# Reshaping a minibinder against RsfS

A tryptophan on a helix, next to a leucine and close to an arginine, marked the binding site on ribosomal silencing factor RsfS from Clostridia. The binder was a 64-residue miniprotein that met this site with two helices.

Target sequence: MESNQNLAEEIGRLIDSKKGDDIVILDLRGISSVADYFVIASGNSDRQVVAIADHVEDELAKHGIYSKYKDGMKTGRWVVIDYHDILVHIFHKEERDYYNLERLWNDAKKIVLTVDSKGSIHYN

Starting binder: NEEIKEILRRLLVRLFIKVEKEALKIIREIEEKSGDEEAVKIVEKIAKESKKFFDEIAKAIEKL

This is the structural model for those sequences.
């Protein structure tokens, strides 16, 4: 439980370190058994989206944590990375605004994540 | 068997992601072509019912 929340937060830090924007964690516990959390973020270009996704995977792999499945890497418009209990959604900014994934999950607790210069996570 | 659970979960998650992506794409298409709010509600209902279905399947996989 705490380890999945900690992993979702670490993914948020990794996304932020690659200048990902609008980082949100959706808490799906008690709502869905497919995953405990979504981590949702945006990049400003398809290349940045792919770079963020690669960075998350590369850094987590150093700690023995591997994705089970990925979708959307070829286009860089909407990437999904499956970490078992966490689904990471990295959008091109235009796709984030256009599709509004959160409209399907408006019953989930939404946590807007901010990472300060020391790497500390702050919630809104 | 844990290997079988992993295989089934991969299928489940792939389908779950596909349904989410397709539902949102269809909602945007309807909104752009007509703005038919009742048609959007049908797609949202499909997505909601699909989430319940995927939840049931996830629970069944855990019990193997």

Every structure and outcome here came from computation, and none was measured in an experiment.

In the starting model, binder helix 1 placed Phe16 and Glu20 against that tryptophan, target Trp105, while helix 2 ran from target Arg103 toward the loop holding Ser33. Each mutant was built on the current lead, the best binder up to that point.

## Lys51Arg + Asp55Ser + Lys59Glu

These helix 2 changes improved predicted target engagement over the starting binder. Arg51 kept lysine's contacts with target Leu104 and Trp105 and added a salt bridge to Asp107. Ser55 retained a hydrogen bond to the backbone of target Ser33, and Glu59 gained one to the same serine. The added polar contacts plausibly helped, and this mutant became the current lead.

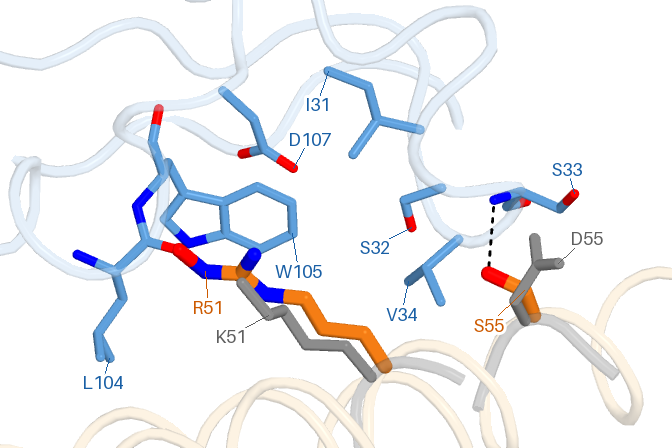
Lys51Arg and Asp55Ser near target Ser33, Trp105 and Asp107, with old side chains gray, new ones orange and target residues blue. Dashes in these pictures mark polar contacts in a single prediction; some don't hold up in repeat predictions, and the text doesn't count them.

## Val13Phe + Leu24Ile + Glu59Lys

With these changes, predicted affinity worsened greatly. On helix 1, Phe13 spread across target Tyr69, Asp71 and Val80, while Ile24 lacked leucine's contact with target Arg103. Lys59 gave up the hydrogen bond to target Ser33. Binder Glu6 and Arg9 also lost polar contacts, suggesting that the bulky ring displaced its neighbors.

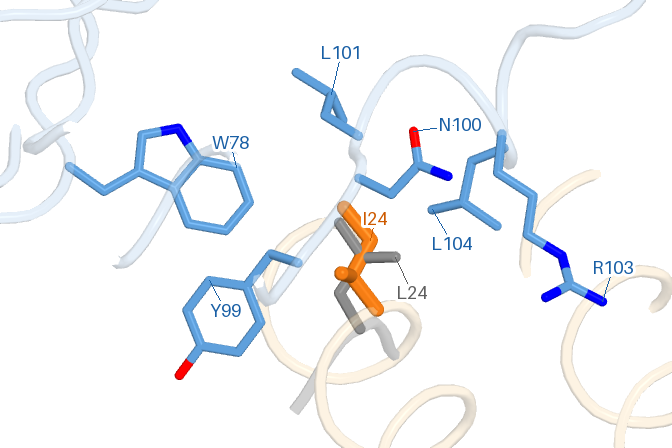
Leu24Ile among target Trp78, Tyr99, Leu101, Arg103 and Leu104.

## Lys21Leu + Arg28Pro + Ala58Asn

Modelled binding under these changes was severely impaired. Leu21 still lay against target Trp78 but lost the bond to its backbone and the salt bridge to Asp71. Pro28 dropped the hydrogen bond to target Tyr98 and may have distorted helix 1, since proline lacks a backbone amide hydrogen. A new bond from Asn58 to target Ser33 did not compensate.

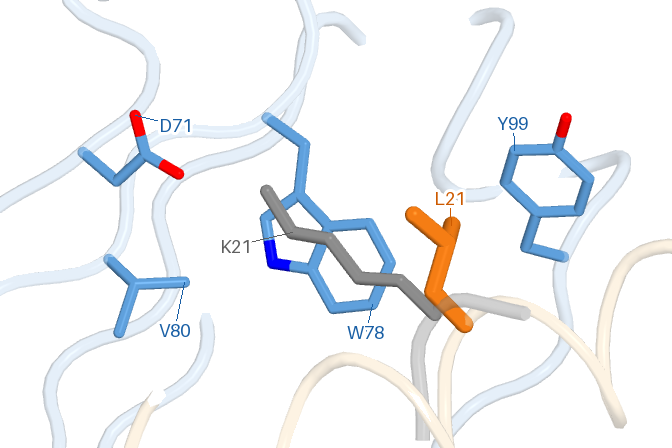
Lys21Leu beside target Asp71, Trp78 and Tyr99.

## Glu6Arg + Glu20Phe + Leu24Lys

This combination reduced computed engagement relative to the current lead. Arg6 lost the salt bridge to target Lys68, and Phe20 traded the hydrogen bond to target Trp105 for contact with Leu104. Lys24 left the hydrophobic patch around target Leu101 to pair with Glu95, probably because burying a charge is costly.

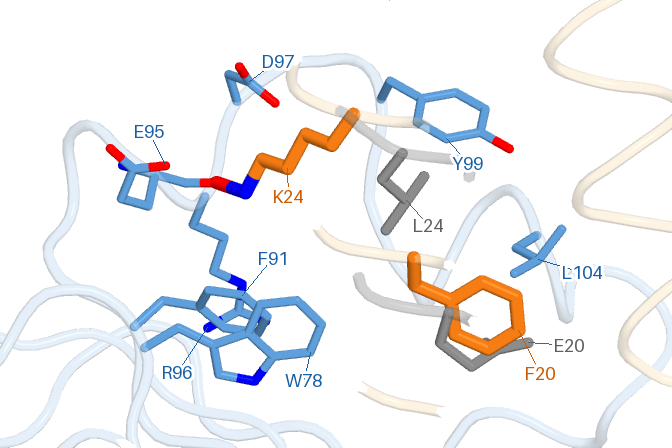
Leu24Lys and Glu20Phe with target Trp78, Glu95, Tyr99 and Leu104.

## Arg9His + Lys21Arg

With this pair, predicted affinity improved. His9 gave up arginine's hydrogen bonds to target Val34 and His84, but bonded to Asp82 and rested against Asp82 and His84. Arg21 kept lysine's interactions with target Asp71 and Trp78, where its flat, charged tip may have suited both acid and ring. Binder Arg10 and Val13 also gained contact with target Tyr69. Both changes were carried forward, their separate contributions unknown.

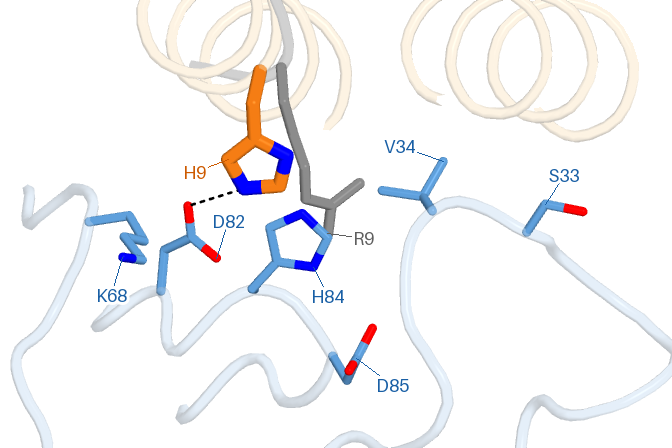
Arg9His near target Val34, Asp82 and His84.

## Arg10Lys + Val13Leu + Glu31Val

Binding under these changes was predicted to be much weaker. Lys10 and Leu13 both lost contact with target Tyr69, the leucine touching Leu87 instead. Uncharged Val31 could not keep the salt bridge to target Arg103. Helix 1 thus appeared to loosen at both ends of its contact face.

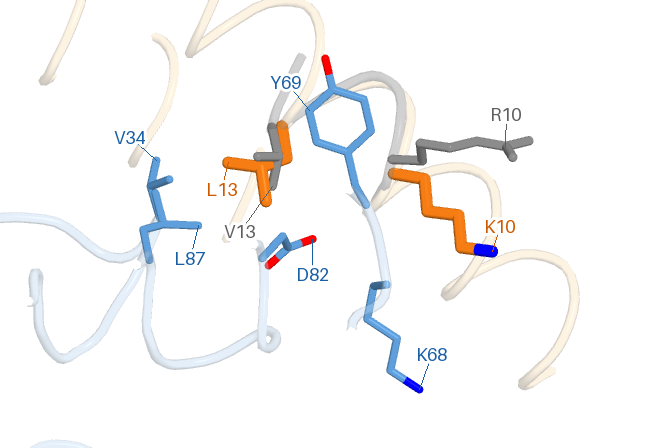
Val13Leu and Arg10Lys beside target Lys68, Tyr69, Asp82 and Leu87.

## Val40Leu + Ala47Asp + Phe54Leu

The computed effect of these helix 2 changes was reduced engagement. Binder positions 40 and 54 had little target contact before or after. Asp47 set a charge against hydrophobic target Leu104, where alanine had sat, and binder Glu44 lost its salt bridge to target Arg103. Either could have contributed.

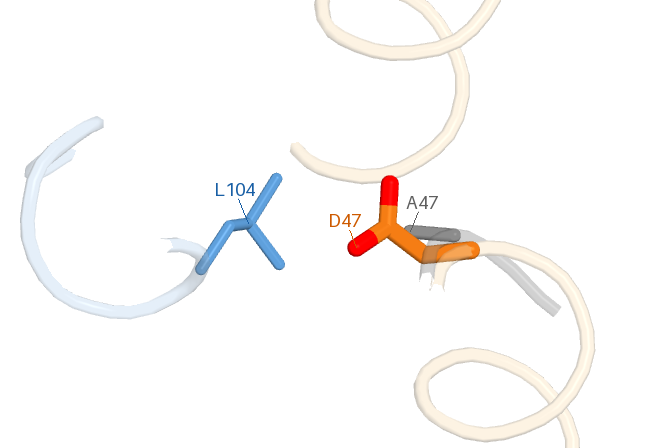
Ala47Asp next to target Leu104.

## Phe16Tyr + Arg21Gln + Glu44Lys

Predicted affinity fell sharply for this mutant. Tyr16 stayed among target Val34, Phe38, Leu87 and Trp105, a nonpolar pocket probably ill suited to its hydroxyl. Gln21 lost the salt bridge to target Asp71, and Lys44 replaced the acid paired with target Arg103 with a like charge.

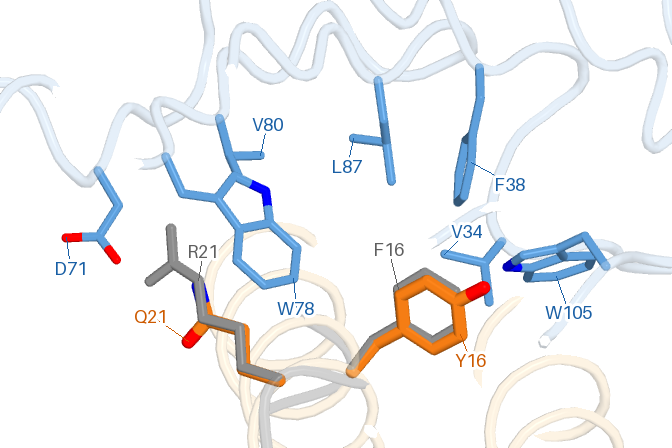
Phe16Tyr and Arg21Gln with target Phe38, Asp71, Trp78 and Trp105.

## Glu20Thr + Glu44Asp

Modelled binding was impaired by this pair. Thr20 lost both the hydrogen bond and the packing that glutamate had made with target Trp105, whereas Asp44 kept the salt bridge to target Arg103. The shorter reach at binder position 20 therefore seemed the likelier cause.

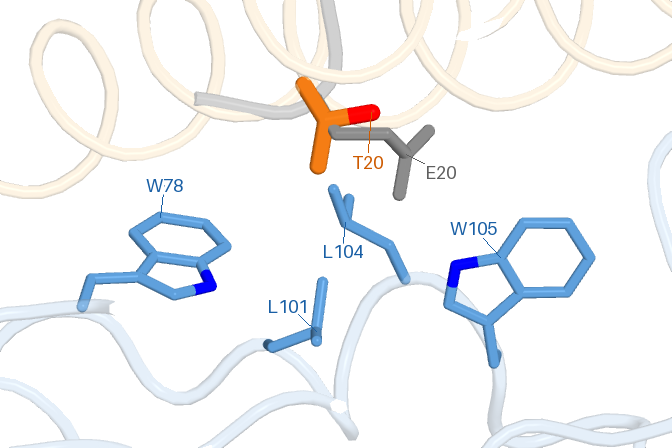
Glu20Thr near target Trp78, Leu101, Leu104 and Trp105.

## Glu6Asp + Ile17Val + Glu62Arg

These changes left predicted engagement comparable to the current lead, which was retained. Val17 touched target Val80 as isoleucine had. Asp6 formed a salt bridge with target Lys68, and Arg62 bonded to the backbone of target Ser33. Such peripheral bonds may add little because water competes for them.

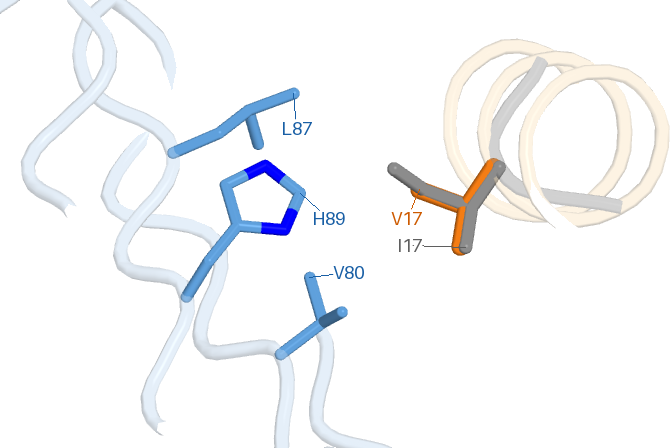
Ile17Val beside target Val80, Leu87 and His89.

## Arg14Phe + Arg21Tyr + Glu32Val

With these helix 1 changes, computed affinity worsened. Phe14 maintained contact with target Tyr69. Tyr21 stayed against target Trp78 but lost the bond to its backbone and the salt bridge to Asp71, while Val32 lost the hydrogen bond to target Tyr98. The cost could not be assigned to any one change.

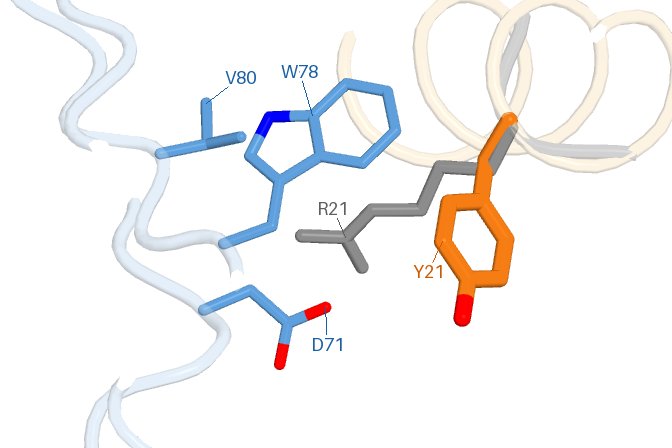
Arg21Tyr near target Asp71, Trp78 and Val80.

## Glu2Lys + Ala23Ile + Ile26Ala

Predicted binding improved under these helix 1 changes. Ile23 reached target Leu104, where alanine had made no lasting contact, plausibly extending the hydrophobic interface. Binder positions 2 and 26 stayed off the target, though indirect effects were possible, and some packing elsewhere was lost, including binder Leu24 against target Trp78. All three changes entered the current lead.

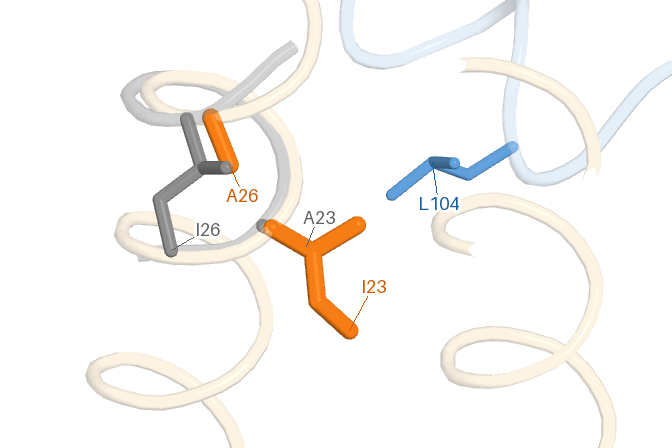
Ala23Ile and Ile26Ala with target Leu104.

## Glu44Asp + Phe53Ala

This pair had little effect on modelled engagement and was not adopted. Asp44 again paired with target Arg103, although binder Glu31 lost its own bridge, and binder position 53 remained away from the target. This tolerance supported the inference that Glu20Thr had caused the earlier decline.

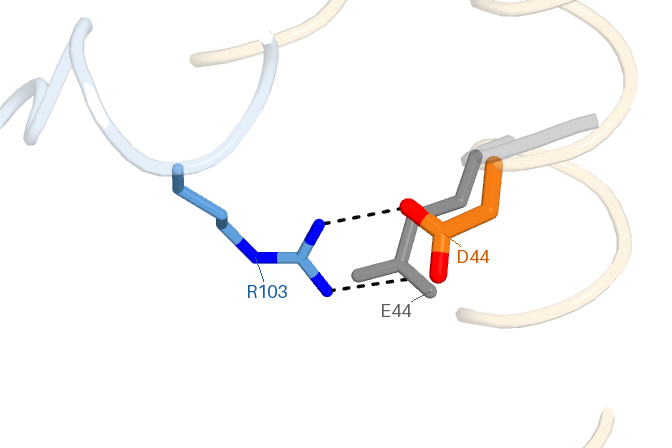
Glu44Asp beside target Arg103.

## Val13Pro + Phe16Trp + Arg21Lys

Predicted affinity dropped steeply with these changes. Trp16 met the same target residues as phenylalanine but may have crowded them. Pro13 exchanged target Tyr69 for Val34 and probably disturbed helix 1, as binder His9 lost its hold on target Asp82. Lys21 preserved arginine's contacts.

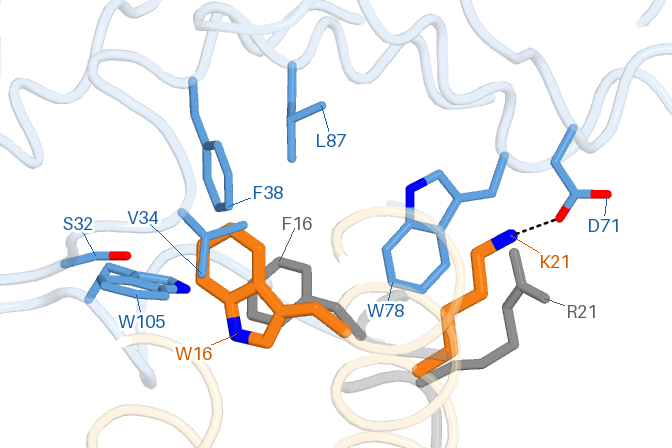
Phe16Trp and Arg21Lys with target Phe38, Asp71, Trp78 and Trp105.

## Ile23Lys + Ala47Arg + Glu59Leu

Binding was computed to be weaker for this mutant. Lys23 and Arg47 both lay against target Leu104, bringing charge to a nonpolar surface, though the arginine bonded to its backbone. Leu59 lost the hydrogen bond to target Ser33, and binder Glu44 parted from target Arg103. Together these costs likely outweighed the new bond.

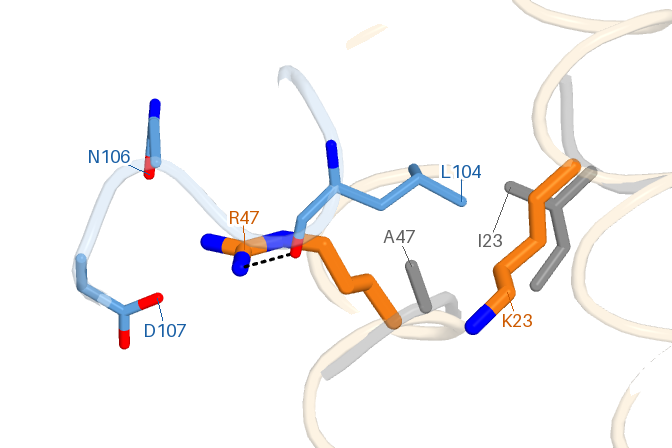
Ala47Arg and Ile23Lys near target Leu104, Asn106 and Asp107.

## His9Arg + Arg51Gln

Predicted engagement with this pair was comparable to the current lead, which stayed in place. Arg9 formed a salt bridge with target Asp82 and bonded to the backbone at Val34 and His84. Gln51 kept its contacts with target Leu104 and Trp105 but lost the bridge to Asp107. The effects may have cancelled, or both may have been small.

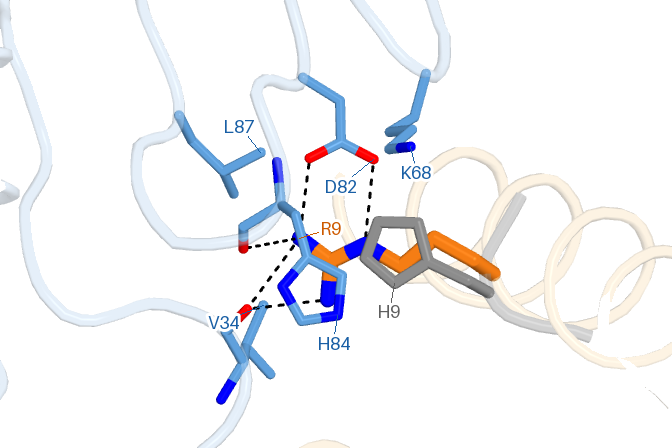
His9Arg among target Val34, Lys68, Asp82 and His84.

## Glu6Gly + Arg21Tyr + Glu62Asp

With these changes, predicted affinity was maintained, and the current lead stood. Tyr21 lost the bridge to target Asp71 but this time touched Tyr99 as well as Trp78. Gly6 made no lasting contact, and Asp62 lost the bond to target His84. The extra aromatic packing, or a regained bond from binder Glu32 to target Tyr98, may have compensated.

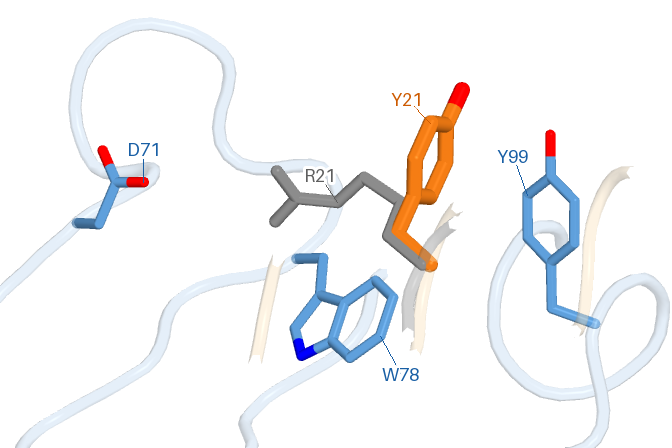
Arg21Tyr beside target Asp71, Trp78 and Tyr99.

## The final lead

The best design came from Glu2Lys + Ala23Ile + Ile26Ala, added to Lys51Arg + Asp55Ser + Lys59Glu and Arg9His + Lys21Arg. Its predicted binding was far better than the starting binder's, and its interface was modelled with confidence.

Final binder: NKEIKEILHRLLVRLFIKVEREILKAIREIEEKSGDEEAVKIVEKIAKESRKFFSEIAEAIEKL

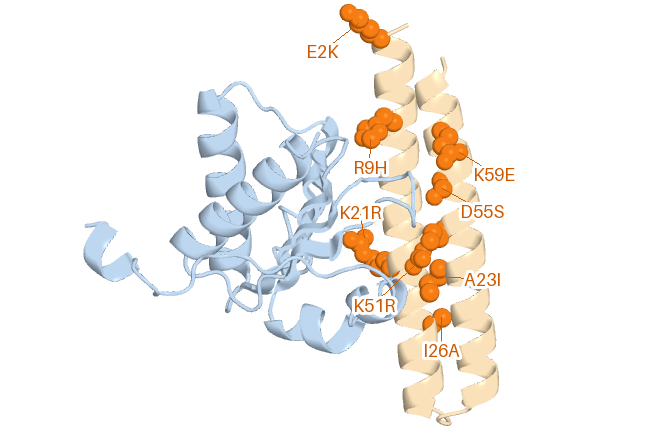
The final complex, with the target pale blue, the binder pale orange and side chains that differ from the start as orange spheres.

## What RsfS wanted from a binder

Because changes came in groups, preferences at single positions remained inferences. The predictions favored a hydrophobic center on binder helix 1: phenylalanine at 16 in the pocket beside target Trp105, compact valine at 13, isoleucine or valine at 17, and isoleucine at 23 with leucine at 24 against target Leu104.

Around that center, they favored binder Glu20 reaching target Trp105, binder Arg28 bonding to target Tyr98, and acids at 31 and 44 facing target Arg103. Arginine at 21 suited target Asp71 and Trp78, although tyrosine was tolerated in one setting, and either histidine or arginine served at 9. On helix 2, a hydrogen bond donor at 51 suited the backbone of target Leu104, as serine at 55 and glutamate at 59 suited target Ser33.

The predictions disfavored mutants with proline in helix 1, larger side chains at 13 or 16, new charges at 23, 24 or 47, or a residue at 20 unable to bond to target Trp105.